Engineer: A loop aspartate, set between an alanine and a glycine, stands out at this site on the SRPBCC domain-containing protein from Streptomyces microflavus. The binder is an antibody Fv.

Target sequence: MPTGLTRDAGWEIGASRTIHRSPQAVWEFITGPEGAALWLSAEGPLPKEKGAPYRTADGTRGEIRSYHPGDRVRLTHGTSTVQVTVTPGSSEGRAVLRFHQERLASAEEREERRTYWKGVLDRVEAELA

Starting design: VH: DVKLVESGGGLVKPGGSLKLSCAASGFKYKFGGMSWVRQTPEKRLEWVAIINGDGDETYYSDSVKGRFTISRDNAKNTLYLQMSSLKSEDTAMYYCTRTPSFGFAALFLAYWGQGTSVTVSS VL: DIQMTQSPASLSASVGETVTITCRASGNILIYLAWYQQKQGKSPQLLVYNKNWRADGVPSRFSGSGSGTQYSLKINSLQPEDFGSYYCQHRYNGRATFGGGTKLEIK

Modelled complex:
């Protein structure tokens, strides 16, 4: 199989970064109005309930599939699925922020998503610095 | 370089129809939303319509709902605006704009074309 | 829907001066605000989004600020290329609303 393709999940990509802030601070940012606009293009804070709908600026629909406060959220984005996780880093005051997207339609989309998620991580790191 | 080029504007009588086109290049067209924004002779900016990357979600301002149809052809990298039942208040410069599905500025209009002029008058 | 009231409608200033343009929203818009610049004969260009993030390539003399219902664009040390029109914009629930614009003219 080509890199980034799986039988059950389609094309997928993951990116992670150690952020020099507590897991709680990172989680509160990524689920708040600034963070949700940044990484999801949502027009409000991230919904916190399974089944809750959201929309992006261009009208793409999605819904929350699972929500574990301070830990992870999984949601649909059009025909794809995104998971965001925050875990403690190797030392106090650090966290690992990870974005994973699956069910992408092509290798071309996977490459575009790689660039996108790395850019999101750069901006989150700068915002929380 | 991102490039958006509008065409199809012109002079039309009230009640008439006109179809605008926007040719897009310099980016992965199918991965981003597109919209139309118009600028009136009084220099006010008014959002007209938006369509998502796949083309299956569309939204319209109340002033054009039912009269205008936004569409896209991802194979040709082209955005369209079909305008019907045109009124004098539809007179404006029409801009093609890009709203990515994801991205740092996806809530806002990062890329604009040069515009195409529409005049609706007797 | 949120109404955006932009002021002043026009403003005269000299090169090197600092100016501030204001947008007032009819309700709390948190961070969902952008500023656009339109030079004479050109299309608008994004300057600032999410209230205070500068778009790529925008000089640091442009800064956004505000919270709740009141937002400002500040232009420090005006340059000749800064004269033109400025618009704020709010976006919510798929709809966009622009302020009425501010024409910035050389004194």
């Amino acid at each position: 199989m080509p890199t980034g393709l799986t039988r059950d999940a389609g094309w997928e990509i993951g990116a992670s970064r150690t952020i020099h802030r507590s897991p709680q601070a990172v989680w509160e940012f990524i689920t708040g109005p600034e963070g949700a606009a940044l990484w999801l293009s949502a027009e409000g804070p991230l919904p916190k309930e399974k089944g809750a709908p959201y929309r992006t600026a261009d009208g793409t629909r999605g819904e929350i599939r699972s929500y574990h406060p301070g830990d992870r959220v999984r949601l649909t984005h059009g025909t794809s699925t995104v998971q965001v996780t925050v875990t403690p880093g190797s030392s106090e005051g650090r966290a690992v922020l990870r974005f994973h997207q699956e069910r992408l339609a092509s290798a071309e989309e996977r490459e575009e998503r790689r660039t996108y998620w790395k850019g999101v991580l750069d901006r989150v790191e700068a915002e929380l610095a | 370089d991102v490039k958006l080029v509008e065409s199809g504007g012109g002079l039309v009588k009230p009640g008439g129809s006109l179809k605008l086109s926007c040719a897009a290049s310099g980016f992965k067209y199918k991965f981003g939303g597109m919209s139309w924004v118009r600028q009136t002779p009084e220099k006010r900016l008014e959002w007209v319509a938006i369509i998502n990357g796949d083309g299956d979600e569309t939204y319209y301002s109340d002033s054009v709902k039912g009269r205008f149809t936004i569409s896209r052809d991802n194979a040709k990298n082209t955005l369209y605006l079909q305008m019907s039942s045109l009124k004098s208040e539809d007179t404006a410069m029409y801009y093609c704009t890009r709203t990515p599905s994801f991205g740092f500025a996806a809530l806002f209009l990062a890329y604009w074309g040069q515009g195409t002029s529409v005049t609706v008058s007797s | 829907d949120i109404q955006m009231t932009q002021s002043p409608a026009s403003l005269s200033a000299s090169v090197g001066e600092t100016v501030t343009i204001t947008c007032r929203a009819s309700g709390n818009i948190l961070i969902y605000l952008a500023w656009y610049q339109q030079k004479q004969g050109k299309s608008p260009q994004l300057l600032v989004y999410n209230k205070n993030w500068r778009a790529d390539g925008v000089p640091s003399r442009f800064s956004g600020s505000g919270s709740g219902t009141q937002y400002s664009l500040k232009i420090n040390s005006l340059q000749p290329e800064d004269f033109g029109s400025y618009y704020c914009q709010h976006r919510y629930n798929g709809r966009a609303t622009f302020g009425g614009g501010t024409k910035l003219e050389i004194k």

Analyst: That aspartate is D58. Numbering runs sequentially along each chain; HC and LC mark the antibody's heavy and light chains, and unprefixed residues are the target's. All structures and outcomes here are computed, with no experiment behind them.

Engineer: The first variant is HC E57->S/F102->M. In CDR-H2, HC E57 forms a salt bridge with R61; in CDR-H3, HC F102 lies against L40, H77, R113, Y116 and W117. What is the effect on binding?

Analyst: Positive, as predicted, so both carry forward. The serine hydrogen-bonds to the G59 backbone, and the methionine keeps H77, Y116 and W117. A flexible side chain may fit there more easily than a ring, but neither replacement can be credited alone.

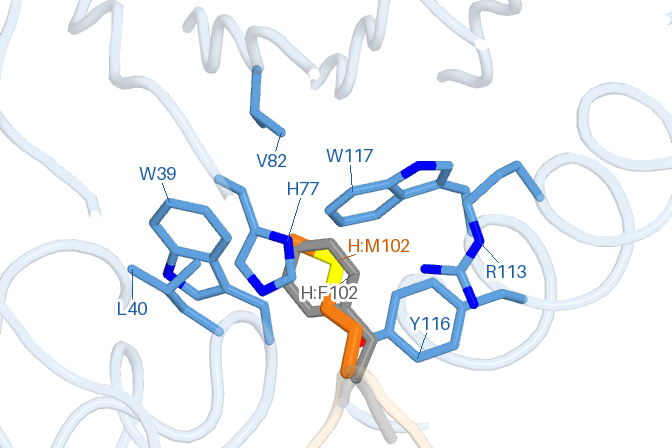
HC F102->M near H77, Y116 and W117, with the old side chain gray, the new one orange and target residues blue. The close-ups each come from a single predicted structure, whose polar contacts are dashed; the discussion ignores those that don't recur across predictions.

Engineer: HC F31, in CDR-H1, touches E109, and HC S57 holds the G59 backbone. Is HC F31->L/S57->D likely to strengthen binding?

Analyst: No, it is predicted to weaken it. The aspartate restores a salt bridge to R61, but the leucine finds no steady partner and the pose shifts. The charge pair seemingly cannot repay the lost contacts.

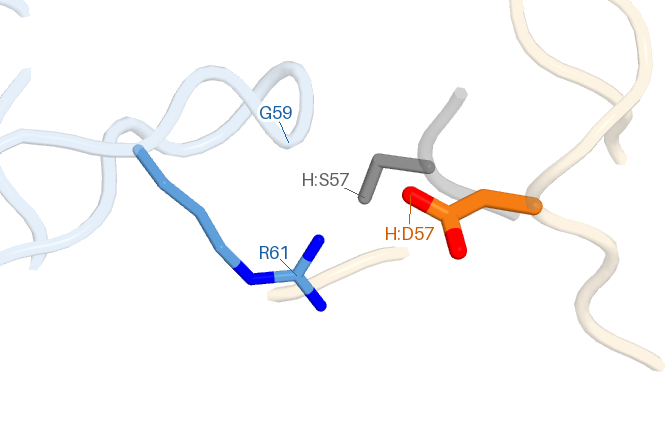
HC S57->D with G59 and R61.

Engineer: HC S101, in CDR-H3, only grazes D58, H77 and R113. Does HC S57->N/S101->E, which also replaces the serine bonded to G59, leave binding intact?

Analyst: No, modelled binding is impaired. The asparagine hardly reaches G59, and the glutamate lands near E112, where like charges probably repel.

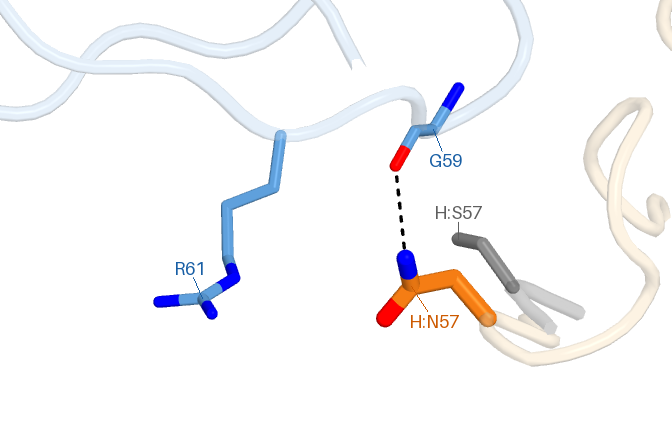
HC S57->N with G59 and R61.

Engineer: In CDR-H2, HC N52 brushes D58 and T60, while HC Y59 hydrogen-bonds to R55 and rests on G59. Should HC N52->D/Y59->N be avoided?

Analyst: Yes, predicted binding drops sharply. No reliable pose emerges, so I can only suspect the acid introduced near D58, the missing ring, or both.

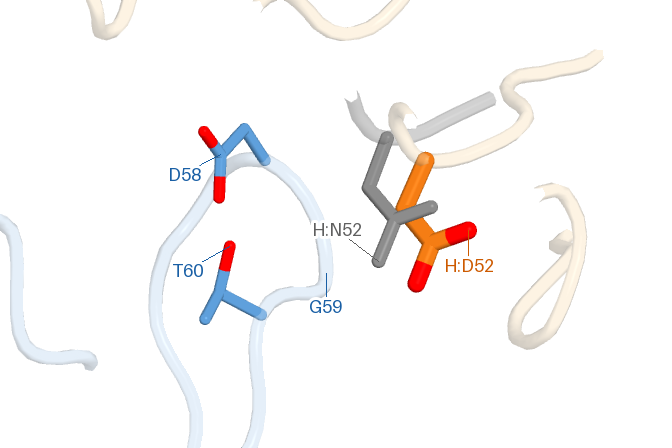
HC N52->D with D58, G59 and T60.

Engineer: LC Y32, in CDR-L1, contacts A37 and E43 and hydrogen-bonds to the backbone of A42 and G44. Is LC Y32->F expected to enhance or reduce affinity?

Analyst: It is expected to enhance it, and joins the best design so far. The ring settles against A37, S41, A42, E43 and A57. The pose shifts, bringing LC L30 onto A37 and E43 and costing HC S57 its hydrogen bond. Dropping the hydroxyl plausibly allows a snugger fit.

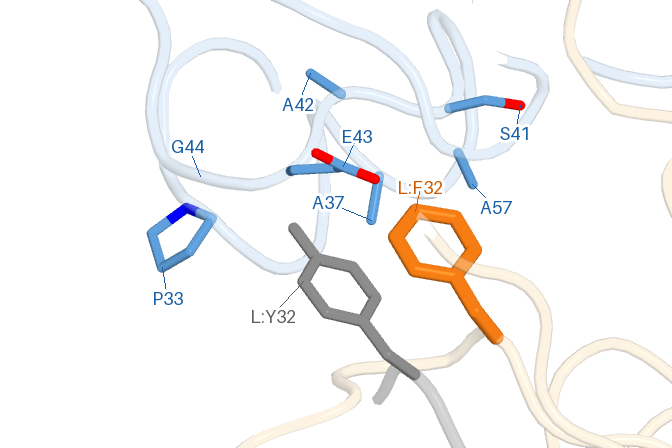
LC Y32->F among A37, S41, A42, E43 and A57.

Engineer: HC S101 now skims E112, and LC R91, in CDR-L3, lies against D58. Does HC S101->M/LC R91->I make the binder stick better?

Analyst: No, computed binding worsens. The methionine only brushes E112 and R113, and the isoleucine leaves D58, scarcely reaching A57. Removing a positive charge beside that acid may be the cost.

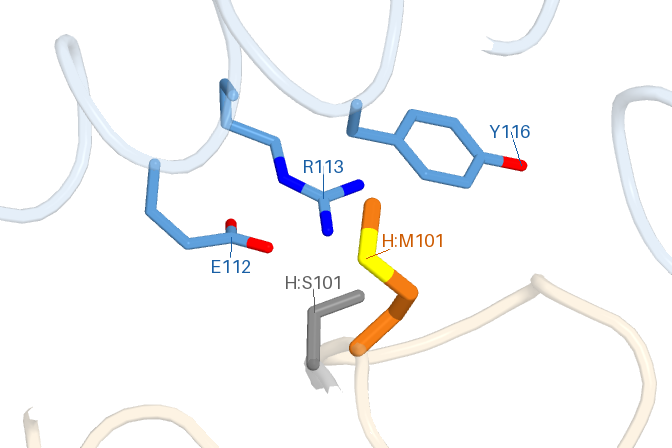
HC S101->M with E112, R113 and Y116.

Engineer: Neither HC Y29, in CDR-H1, nor HC L109, in CDR-H3, has a steady target contact. What is the effect of HC Y29->S/L109->F?

Analyst: Positive in the prediction, and both stay. The serine hydrogen-bonds to the helical E108, a natural partner for a hydroxyl. The phenylalanine makes no steady contact, though an indirect contribution remains possible.

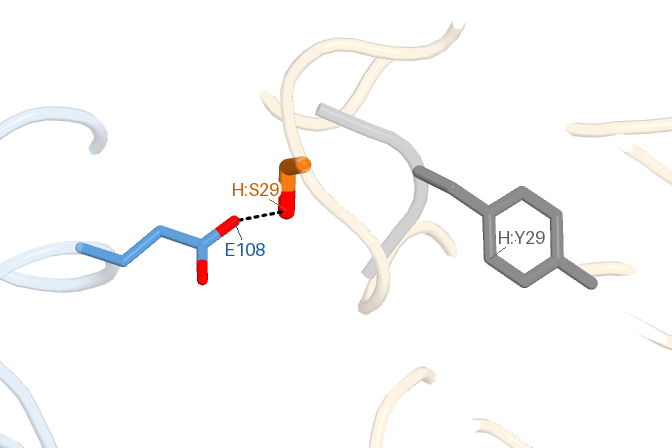
HC Y29->S with E108.

Engineer: LC N93 touches R55 and bonds through its backbone to E43 and A57. Is LC R91->L/N93->S, which also replaces the arginine on D58, likely to strengthen binding?

Analyst: No, the prediction is weaker binding. The serine keeps the backbone bonds and adds a hydrogen bond to E43, but loses R55. The leucine trades D58 for A57, and HC F104 leaves G119 and V120. These losses may outweigh the new bond.

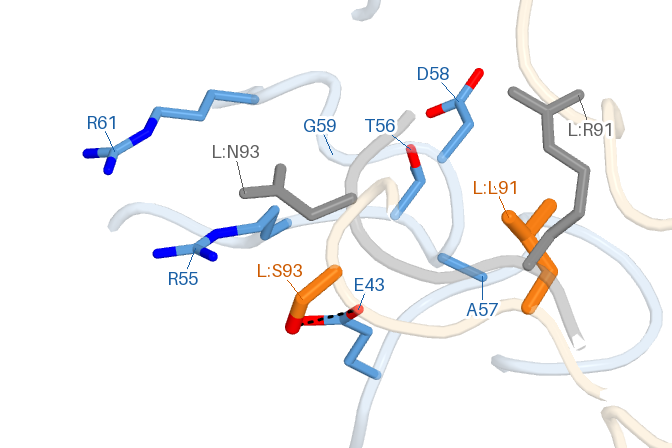
LC R91->L/N93->S with E43, R55, A57 and D58.

Engineer: HC L107, in CDR-H3, covers A57 and D58, and LC N93 retains its contacts. Does HC L107->P/LC N93->S leave binding intact?

Analyst: No, it is predicted to impair it. The serine behaves as before, the proline keeps only A57, and the pose shifts, again taking HC F104 off G119 and V120. Proline may distort the loop, though the serine could share the blame.

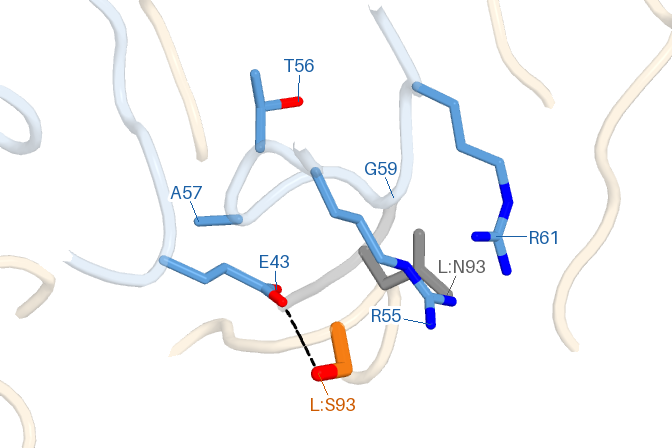
LC N93->S with E43, R55 and A57.

Engineer: LC L30 spans A37 and E43, and LC W53, in CDR-L2, leans on R123. Should LC L30->I/W53->A be avoided?

Analyst: Yes, modelled binding falls, despite a new salt bridge from LC K51 to E34. The isoleucine loses A37, and the alanine hardly meets R123, presumably lacking the broad face that tryptophan offers an arginine.

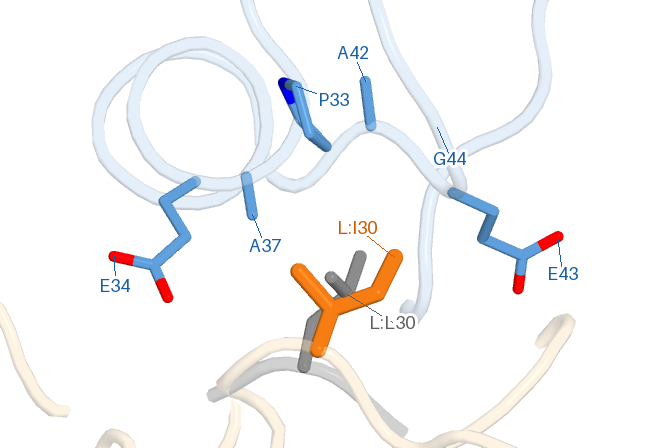
LC L30->I with A37 and E43.

Engineer: Is LC L30->V alone, at that same position between A37 and E43, expected to enhance or reduce affinity?

Analyst: It is expected to reduce it. Valine keeps A37 but loses E43. Both valine and isoleucine branch close to the backbone, so leucine's shape may be what reaches both partners.

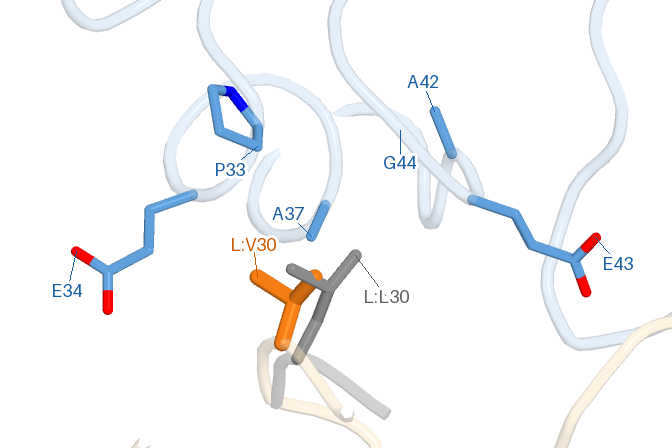
LC L30->V with A37 and E43.

Engineer: LC Y49, a framework residue, only grazes R123. Does LC Y49->L make the binder stick better?

Analyst: No, predicted binding is much worse. The leucine has no steady target contact, HC M102 leaves E112, and HC F104 leaves G119 and V120. Losing such a light touch hardly explains this; the tyrosine may support CDR-H3.

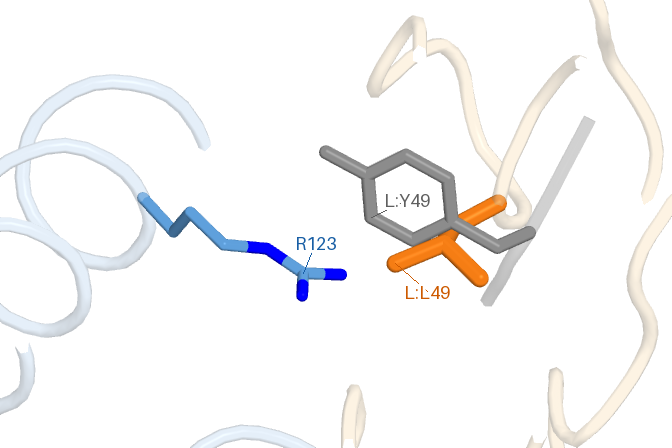
LC Y49->L with R123.

Engineer: HC F31 now rests on E108, and HC Y59 covers G59 and hydrogen-bonds to its backbone. What is the effect of HC F31->N/Y59->D?

Analyst: Negative, by prediction. Neither new residue holds a steady contact. Both are probably too short to stand in for the rings, though their effects cannot be separated.

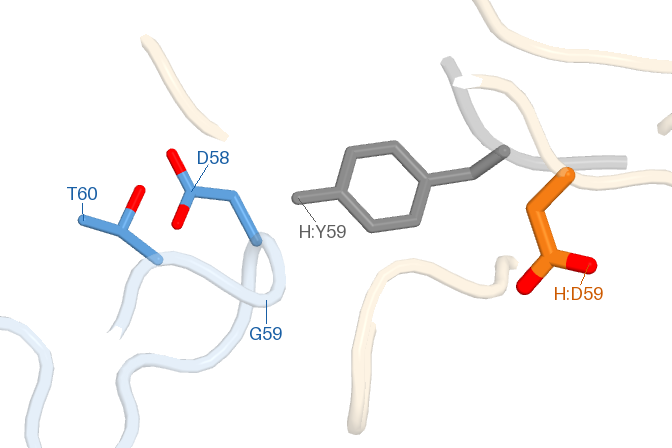
HC Y59->D with D58, G59 and T60.

Engineer: LC R91 still lies against D58. Is LC R91->Q alone likely to strengthen binding?

Analyst: No, it is predicted to weaken it greatly. The glutamine touches A57 instead, HC L107 also loses D58, and HC F104 leaves G119 and V120. Like isoleucine and leucine, glutamine fails to hold D58, suggesting that arginine's reach and charge matter.

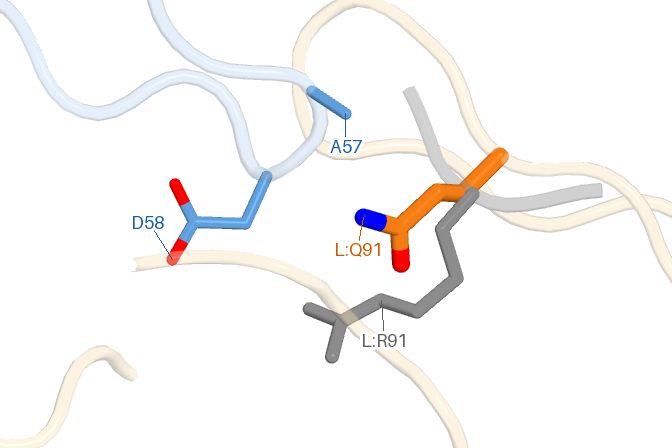
LC R91->Q with A57 and D58.

Engineer: LC N93 has its R55 contact and its backbone bonds to E43 and A57. Does LC N93->Y leave binding intact?

Analyst: No, computed binding suffers. The tyrosine keeps all of those and adds G59 and R61, so the contacts do not explain the decline.

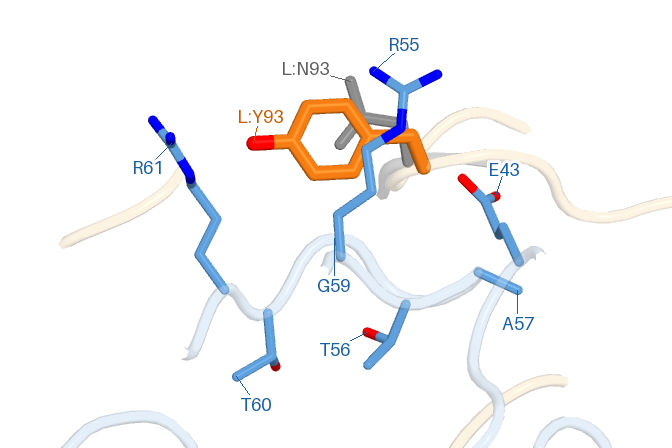
LC N93->Y with E43, R55, A57, G59 and R61.

Engineer: Which design comes out best overall?

Analyst: The one carrying HC Y29->S/E57->S/F102->M/L109->F and LC Y32->F. It is predicted to bind far better than the start, with moderate confidence in the modelled interface.

Final design: VH: DVKLVESGGGLVKPGGSLKLSCAASGFKSKFGGMSWVRQTPEKRLEWVAIINGDGDSTYYSDSVKGRFTISRDNAKNTLYLQMSSLKSEDTAMYYCTRTPSMGFAALFFAYWGQGTSVTVSS VL: DIQMTQSPASLSASVGETVTITCRASGNILIFLAWYQQKQGKSPQLLVYNKNWRADGVPSRFSGSGSGTQYSLKINSLQPEDFGSYYCQHRYNGRATFGGGTKLEIK

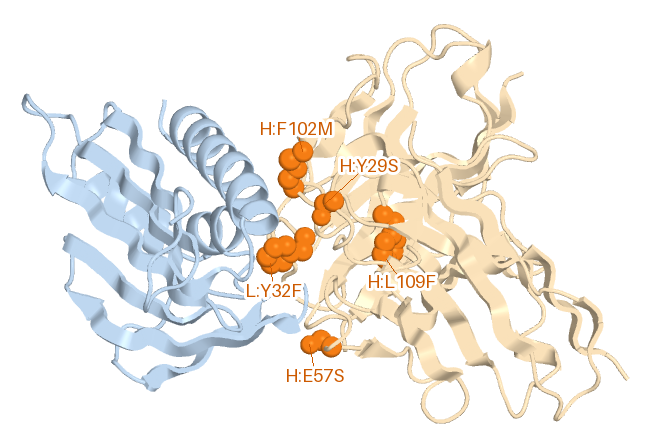
The whole final complex, with the target pale blue, the binder pale orange and side chains that differ from the start as orange spheres.

Engineer: What does this target want from a binder?

Analyst: Around the D58 loop, the predictions favor arginine at LC 91, leucine at HC 107 and tyrosine at HC 59, with asparagine at LC 93, whose backbone bonds to E43 and A57. The patch from A37 to E43 suits nonpolar side chains: phenylalanine at LC 32 and leucine at LC 30.

Along the helix from E108 to R123, they favor serine at HC 29, methionine at HC 102 and aromatic rings at HC 31, HC 104 and LC 53, with tyrosine nearby at LC 49. Several of these preferences rest on paired replacements, and that for HC 104 on contacts alone.

The clearest things to avoid are removing the charge of LC R91 or the ring of LC Y49. The predictions also argue against new acids near D58 or E112, and against changes that pull HC F104 off G119 and V120, even when they add contacts elsewhere.